Refining a nanobody against a DUF982 protein from Shinella

Our target is a DUF982 domain-containing protein from Shinella, and the sequence we use may be just one domain of it. The site is a mostly helical surface flanked by loops, where nonpolar side chains lie close to acidic ones. Every structure and outcome here comes from a computer prediction, with no binding measured in the laboratory.

The target sequence is: MPTTHWNRKLGILLPGALRPRFIEDIGNAMYVLAELWPVTYGKAYQRALAFCARALEGRGSAVRARLAFIAAAREARVQIVS

The binder is a nanobody of 122 residues, starting as: QVQLQESGGGLVQAGGSLRLSCAASGTISSNDGMGWYRQAPGKERELVASIRSDGSTNYADSVKGRFTISRDNAKNTVYLQMNSLKPEDTAVYYCAVLIYFPRLGLYAPYYWGQGTQVTVSS

Computed backbone of the complex, before any changes:
């Protein structure tokens, strides 16, 4: 089965968090965007949701989902620590 | 952790019927949905049918009127009744748990089965 897994985990520090969260699974990335993200708007945010959803549905690229997630983090000023 | 096991696939002549089953082991939230996807050789995986926690259903246009999704919540099992099968329905069929994300009010597939082959001969 195609994996929805990133080759390298990605660490982020959500606002108010004491510890980084490490993400290597696109399902977990989707959960973070949908439920834990500091905002629910923005072009990069919407693209990250879309690319993660496509990858989860087997219709996308894990690499593109990762890049879109990183862009969403930059847009929302979520620190990347890995 | 959720594990999904599909069954009921096989070879069938056009016009025939098959019933797919998917049993989930582990804990599924009462708010989550389940669905069936399919992937034909050389094509992208596509949603076939889904059923939400409230019992509402959604179907791909290509299967409306021919396929019926249903769910037995007590058994954590979802079914796909496939009638009037066409060669174009030939694919690997995958069961999925659709995680509900309440903050955004959307569903996305998260847990997947290994797939079951459905082959419809003309």
């Amino acid at each position: 089965m195609p994996t929805t897994h990133w080759n390298r985990k990605l660490g982020i520090l959500l606002p108010g968090a004491l510890r980084p969260r490490f993400i290597e699974d696109i399902g977990n990335a989707m959960y973070v965007l949908a439920e834990l993200w500091p905002v629910t708007y923005g072009k990069a945010y919407q693209r990250a949701l879309a690319f993660c959803a496509r990858a989860l549905e087997g219709r996308g690229s894990a690499v593109r989902a990762r890049l879109a997630f990183i862009a969403a983090a930059r847009e929302a000023r979520v620190q990347i620590v890995s | 952790q959720v594990q999904l096991q599909e069954s009921g696939g096989g070879l069938v002549q056009a016009g025939g019927s098959l019933r797919l089953s998917c049993a989930a082991s582990g804990t599924i939230s009462s708010n989550d949905g389940m669905g069936w996807y399919r992937q034909a050789p050389g094509k992208e995986r596509e949603l076939v049918a889904s059923i939400r926690s409230d019992g509402s259903t959604n179907y791909a246009d290509s299967v409306k009127g021919r396929f019926t999704i249903s769910r037995d919540n007590a058994k954590n099992t979802v079914y796909l009744q496939m009638n009037s099968l066409k060669p174009e329905d030939t694919a690997v069929y995958y069961c999925a748990v659709l995680i509900y994300f309440p903050r955004l009010g959307l569903y996305a597939p998260y847990y997947w089965g290994q797939g079951t082959q459905v082959t419809v001969s003309s």

Numbering runs sequentially along each chain, without an antibody scheme. The binder makes most of its contacts through its CDR3 loop, from Phe101 to Tyr110, while framework residues meet the target's Met1, Leu56, Glu57 and Arg59. In each trial we alter the parent sequence, meaning the best design so far, and compare the variant with it. Substitutions are always in the binder.

We begin with R103S/A108G, and predicted affinity decreases sharply. The binder's Arg103 hydrogen-bonds to the backbone of the target's Glu35 and Trp37, while its Ala108 only grazes the target's Leu56. The variant cannot be placed reliably. Serine probably lacks arginine's reach, though glycine may also loosen the loop. The starting design remains the parent.

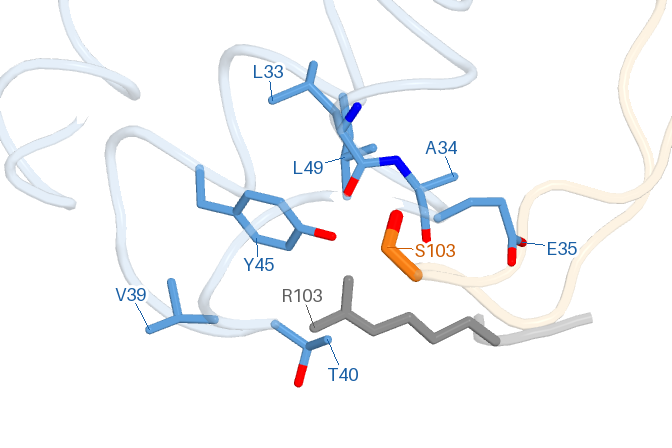
R103S, laid onto the parent's pose near the target's Glu35 and Thr40, with the old side chain gray, the new one orange and target residues blue. In every panel, a dashed line is a polar contact in that particular model; some don't hold up in repeat predictions, and the text doesn't count them.

Y110R is predicted to strengthen binding. The binder's Tyr110 rests against the target's Gly27. Arginine keeps that contact and adds a salt bridge to the target's Asp25, although the binder's Tyr94 loses touch with the target's Met1. A long, flexible side chain seems to suit this spot, with the charge pair a plausible help. This variant becomes the parent.

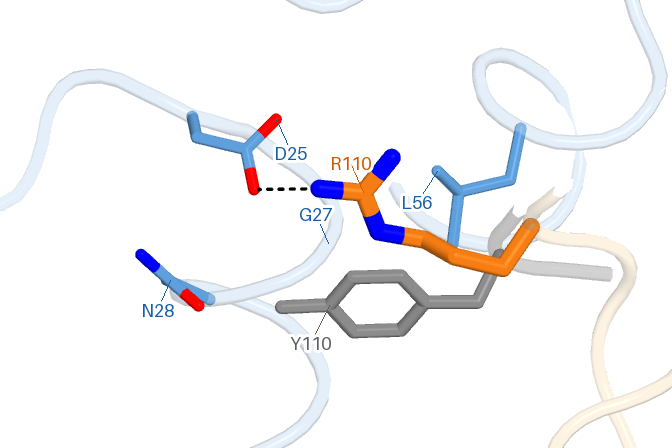
Y110R beside the target's Asp25, Gly27, Asn28 and Leu56.

With P102H/L104E, predicted affinity decreases steeply. In the parent, Pro102 lies against the target's Glu35, and Leu104 sits among the target's Ala34, Thr40 and Leu49. No dependable pose emerges for the variant. Burying a negative charge in that largely nonpolar patch should be costly, and removing proline may relax the loop's shape. We keep neither.

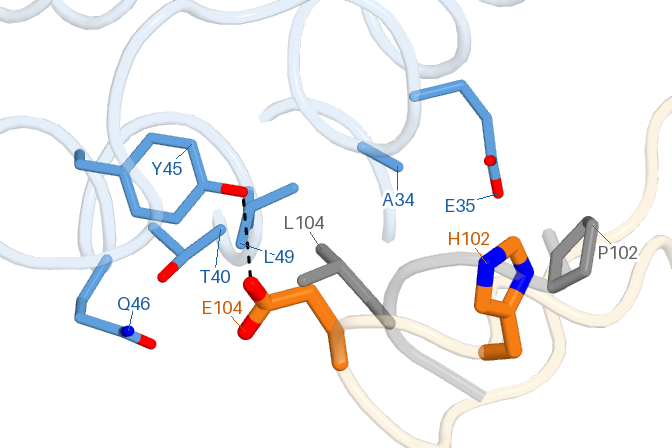
P102H/L104E near the target's Ala34, Glu35, Thr40 and Leu49.

R110M leaves predicted affinity about the same. Methionine gives up the salt bridge to the target's Asp25, stays against Gly27 and gains contact with Leu56. The charge is therefore dispensable here, perhaps because nonpolar contact compensates. With no clear gain, the parent keeps Arg110.

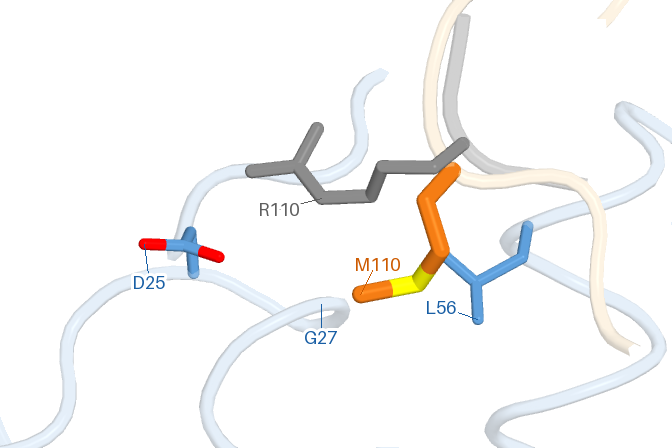
R110M beside the target's Asp25, Gly27 and Leu56.

P102Y/L104E is predicted to weaken binding greatly. The model no longer settles on an arrangement, so we cannot tell what replaces the contacts with the target's Glu35 and the patch around its Leu49. Both variants carrying Glu104 fare badly, which makes the charge a suspect, but both also lack Pro102. The parent is unchanged.

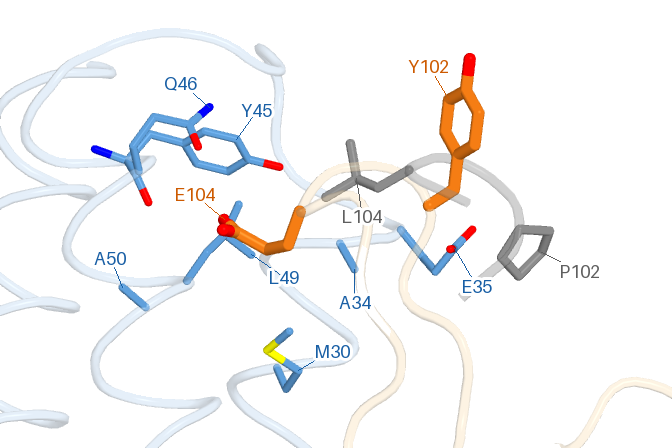
P102Y/L104E, laid onto the parent's pose near the target's Ala34, Glu35 and Leu49.

For R103G/R110L, we see a large decrease in predicted affinity, and the binder's position becomes uncertain. Glycine has no side chain to hydrogen-bond with the target's backbone at Glu35 and Trp37, and leucine cannot pair with its Asp25. Since methionine is tolerated at 110, glycine seems the likelier cause. Both are discarded.

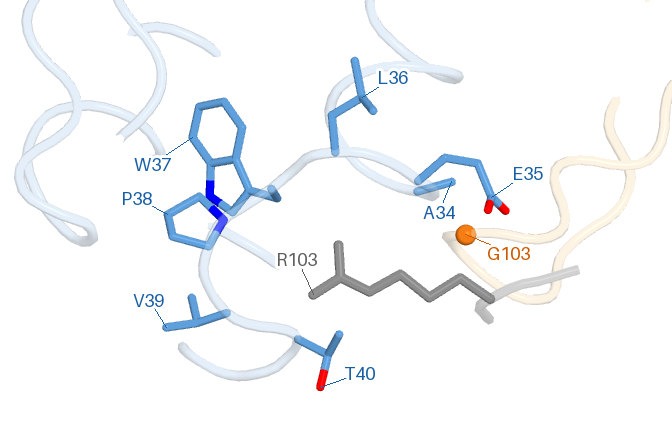
R103G, laid onto the parent's pose beside the target's Ala34, Glu35 and Trp37.

F101W on its own is predicted to weaken binding severely. The binder's Phe101 nestles against the target's Met30, Tyr31, Ala34 and Glu35, along one helix. With tryptophan there is no trustworthy model of the complex. Being aromatic is evidently not enough, and the larger double ring may not fit. Phe101 stays.

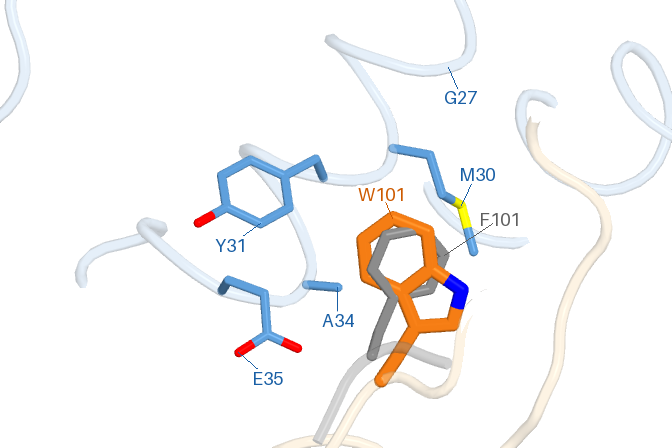
F101W against the target's Met30, Tyr31, Ala34 and Glu35.

Next comes R103L/R110N, for which predicted affinity decreases a great deal. Leucine's side chain cannot donate arginine's hydrogen bonds to the target's backbone, and asparagine is shorter than the arginine that reaches its Asp25, as well as neutral. Without a reliable pose we cannot separate these effects, and we drop the pair.

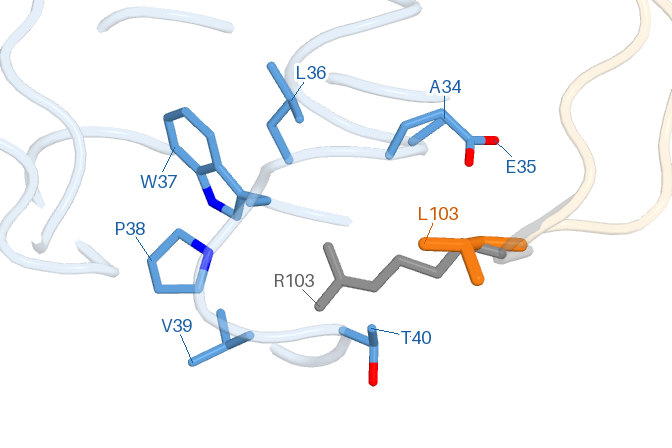
R103L beside the target's Ala34, Glu35 and Trp37.

R103K/L104F is predicted to make binding much weaker, leaving the docking unresolved. Lysine preserves the charge but lacks arginine's flat, branched array of hydrogen-bond donors. Phenylalanine remains nonpolar but may crowd the target's Ala34, Thr40 and Leu49. Keeping the chemical class at both positions does not suffice, and the parent stands.

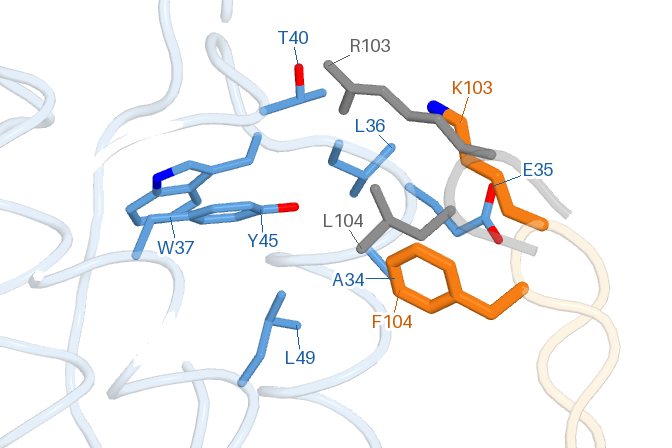
R103K/L104F near the target's Ala34, Glu35, Trp37, Thr40 and Leu49.

Under F101V/L104I, predicted affinity again decreases heavily, with no convincing placement of the binder. Valine is probably too short to cover the target's helix from Met30 to Glu35 as the ring does. Isoleucine retains leucine's volume with different branching, so it looks the milder change. This pair is set aside.

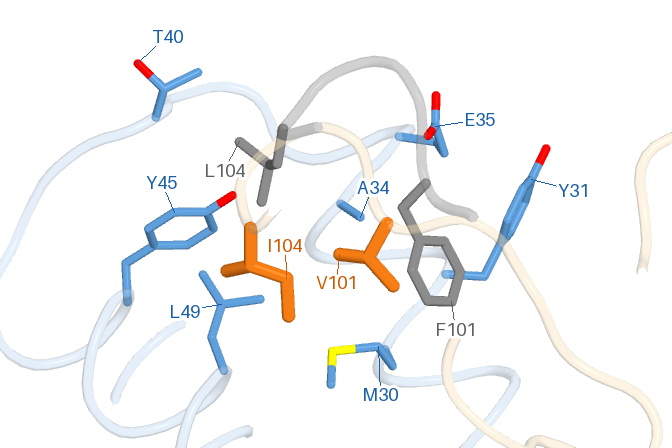
F101V/L104I near the target's Met30, Tyr31, Ala34, Thr40 and Leu49.

R103N/L104S is predicted to weaken binding, though less drastically, and here we have contacts to inspect. The binder's Asn103 and Ser104 both hydrogen-bond to the target's Glu35, and serine still touches Ala34. However, the bond to the target's Trp37 is gone, position 104 no longer reaches Thr40 or Leu49, and the binder's Pro102 leaves Glu35. The new polar contacts apparently fail to repay these losses, so we retain the parent.

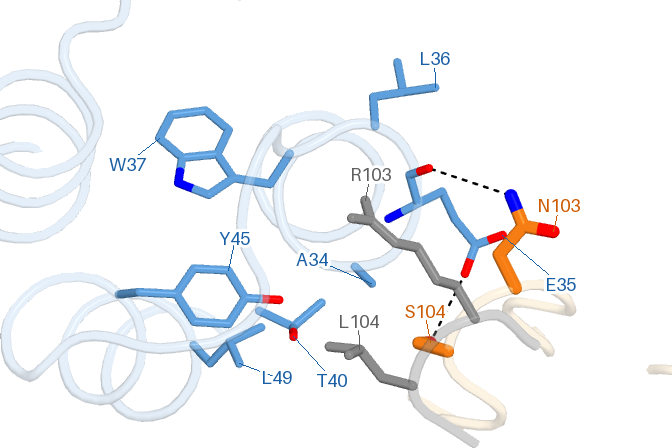
R103N/L104S near the target's Ala34, Glu35, Trp37, Thr40 and Leu49.

P102R/R103Y brings a steep decrease in predicted affinity. The loop still carries an arginine, one position earlier, yet the model finds no clear way to dock it. The parent's contacts around the target's Glu35 and Trp37 may depend on exactly where arginine sits, or on the turn that proline imposes. Neither substitution is kept.

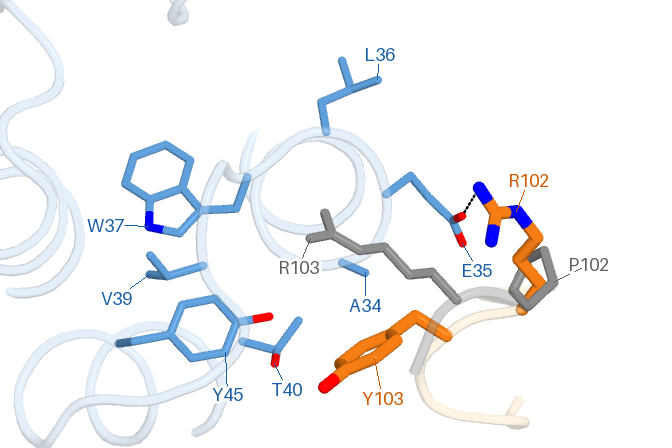
P102R/R103Y near the target's Ala34, Glu35 and Trp37.

L104P/R110Y is predicted to weaken binding considerably, and the pose is in doubt. Tyr110 gives up the salt bridge to the target's Asp25, but the starting design docks with that same tyrosine, which points to Pro104. Proline restricts the backbone and cannot extend toward the target's Leu49 as leucine does. We stay with the parent.

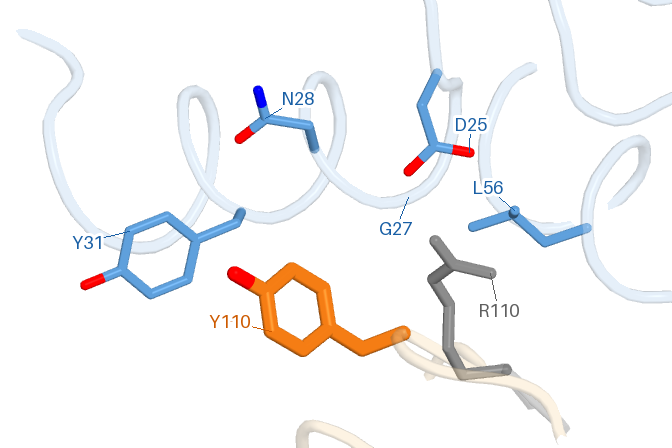
R110Y beside the target's Asp25, Gly27 and Asn28.

With F101A/L104T, the decrease in predicted affinity is also large. Alanine removes the ring that meets the target's Met30 and Tyr31, and threonine offers a smaller, more polar group to its Leu49. No reliable complex results, plausibly because both nonpolar contacts shrink together. The variant is dropped.

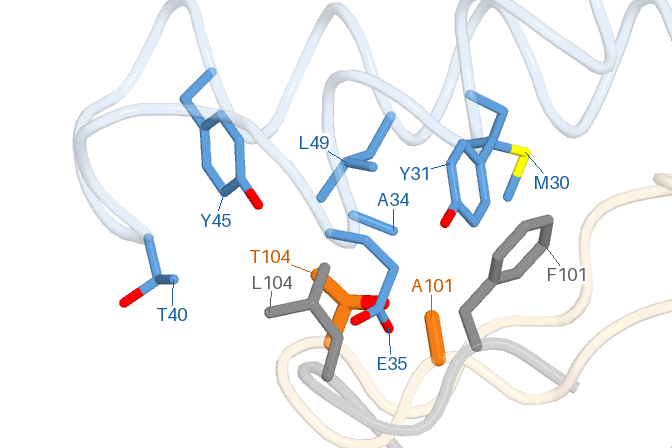
F101A/L104T near the target's Met30, Tyr31, Ala34 and Leu49.

F101Y/R103Q is predicted to weaken binding markedly. Tyrosine adds only a hydroxyl to the ring against the target's helix, while glutamine shortens and neutralizes the side chain that bonds to the target's Glu35 and Trp37. The binder's placement is too uncertain to show which matters, and the parent carries on.

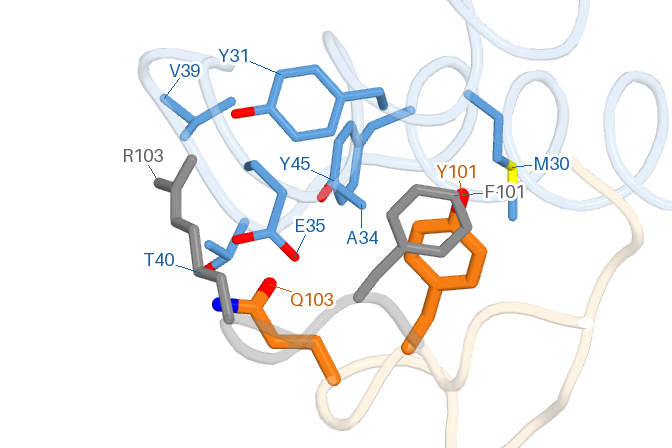
F101Y/R103Q near the target's Tyr31, Ala34, Glu35 and Thr40.

With F101Y/L104I, predicted affinity increases. The binder's Tyr101 meets the target's Met30, Tyr31, Ala34 and Glu35, and its Ile104 meets Ala34, Thr40 and Leu49, just as their predecessors do. The binder's Arg103 loses contact with the target's Ala34. These contacts do not explain the gain, and neither substitution can claim it alone. Their success together does suggest that Val101 and Gln103 were the trouble in the earlier pairings. Both enter the parent sequence.

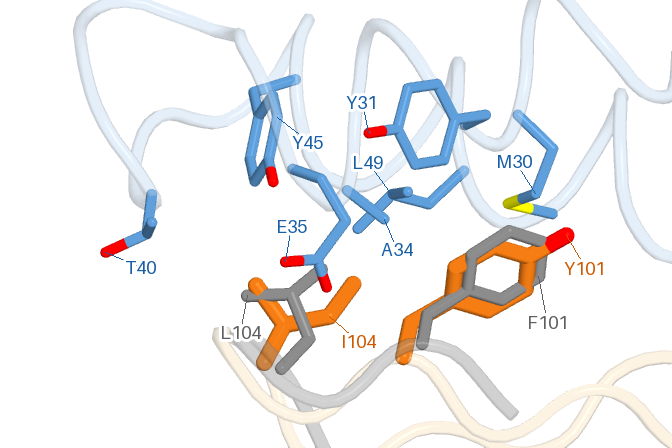
F101Y/L104I near the target's Met30, Tyr31, Ala34, Glu35, Thr40 and Leu49.

L106I/A108V is predicted to strengthen binding. In the parent, Leu106 touches the target's Met30 and Ala108 just brushes it. Afterward, Ile106 has no steady contact, while Val108 rests against the target's Ala53 and Leu56, and the binder's Pro109 gives up Leu56. Valine's extra methyl groups plausibly fill this nonpolar surface better, though Ile106 could help by shaping the loop. We carry both forward.

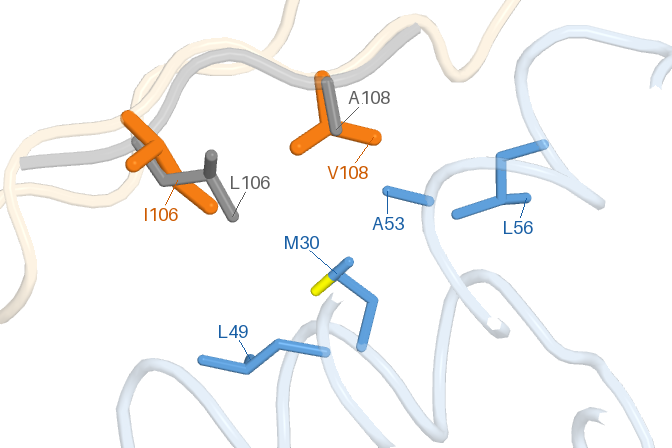
L106I/A108V near the target's Met30, Leu49, Ala53 and Leu56.

For Y101F/R110T, predicted affinity decreases sharply. Phenylalanine touches the same target residues as tyrosine. The parent's Arg110, however, pairs with the target's Asp25, lies against Gly27 and by now hydrogen-bonds to Asn28, whereas threonine only skims Gly27 and Leu56. That loss is the likelier explanation, since threonine has neither arginine's reach nor methionine's. The parent is retained.

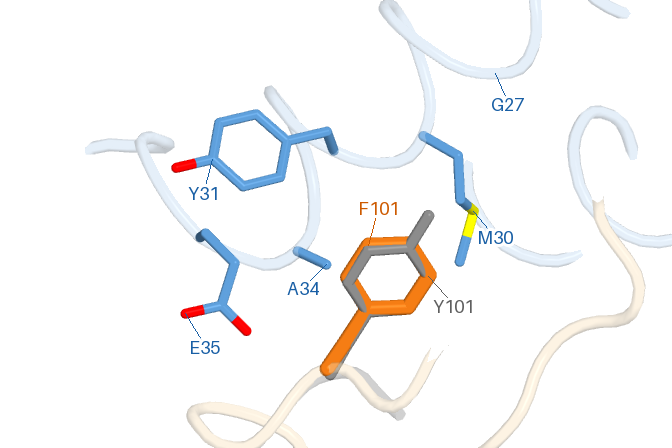
Y101F against the target's Met30, Tyr31, Ala34 and Glu35.

Y101F/V108A is predicted to weaken binding. Position 101 again keeps its neighbors, but alanine loses the target's Ala53 and makes only glancing contact with Met30 and Leu56. The binder's Pro109 returns to the target's Leu56 and its framework Tyr37 meets Glu57, without making up the difference. This fits a useful role for Val108, though the missing hydroxyl may also count. We keep Tyr101 and Val108.

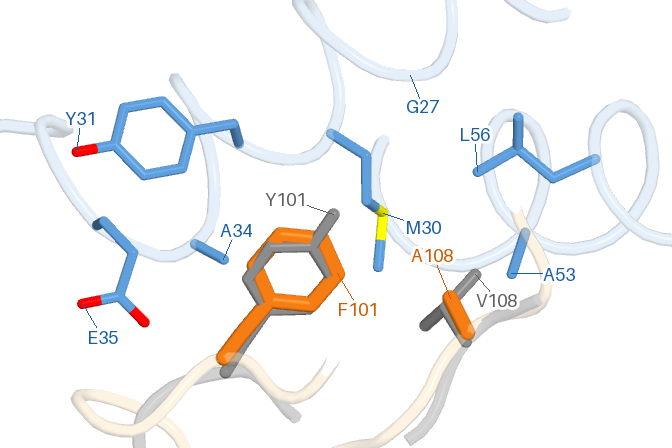
Y101F/V108A near the target's Met30, Tyr31, Ala53 and Leu56.

The best design overall carries F101Y/L104I/L106I/A108V/Y110R. It is predicted to bind far more strongly than the starting nanobody, and its interface is modelled with confidence.

Its sequence is: QVQLQESGGGLVQAGGSLRLSCAASGTISSNDGMGWYRQAPGKERELVASIRSDGSTNYADSVKGRFTISRDNAKNTVYLQMNSLKPEDTAVYYCAVLIYYPRIGIYVPRYWGQGTQVTVSS

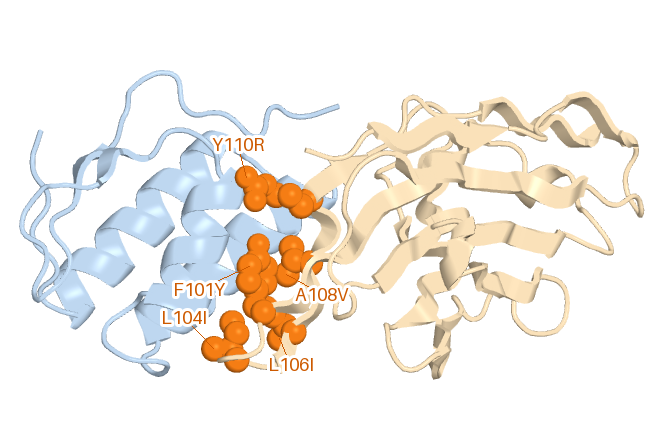
The whole final complex, with the target pale blue, the binder pale orange and side chains that differ from the start as orange spheres.

So what does this target want? The predictions favor a single aromatic ring at binder position 101, against the target's helix from Met30 to Glu35, with tyrosine in the best design. They favor a medium, branched nonpolar residue at 104, isoleucine or leucine, for the target's Ala34, Thr40 and Leu49. Between these they favor keeping Pro102 and Arg103, the latter bonding to the target's Glu35 and the backbone of Trp37. Every variant replacing either fares worse, although each carries another substitution too.

Further along, they favor valine at 108, alongside Ile106, to cover the target's Ala53 and Leu56. Position 110 appears to need a long, flexible side chain: arginine reaches the target's Asp25 and Asn28, and methionine does about as well in the one parent where it is tried. The binder's Pro109 and framework residues Glu44, Arg45 and Trp112 complete the interface at the target's Met1, Leu56, Glu57 and Arg59.

The clearest thing to avoid is tryptophan at 101. With less certainty, because the substitutions come in pairs, the predictions also disfavor small residues at 101, charged, polar or bulky residues or proline at 104, and short side chains at 110.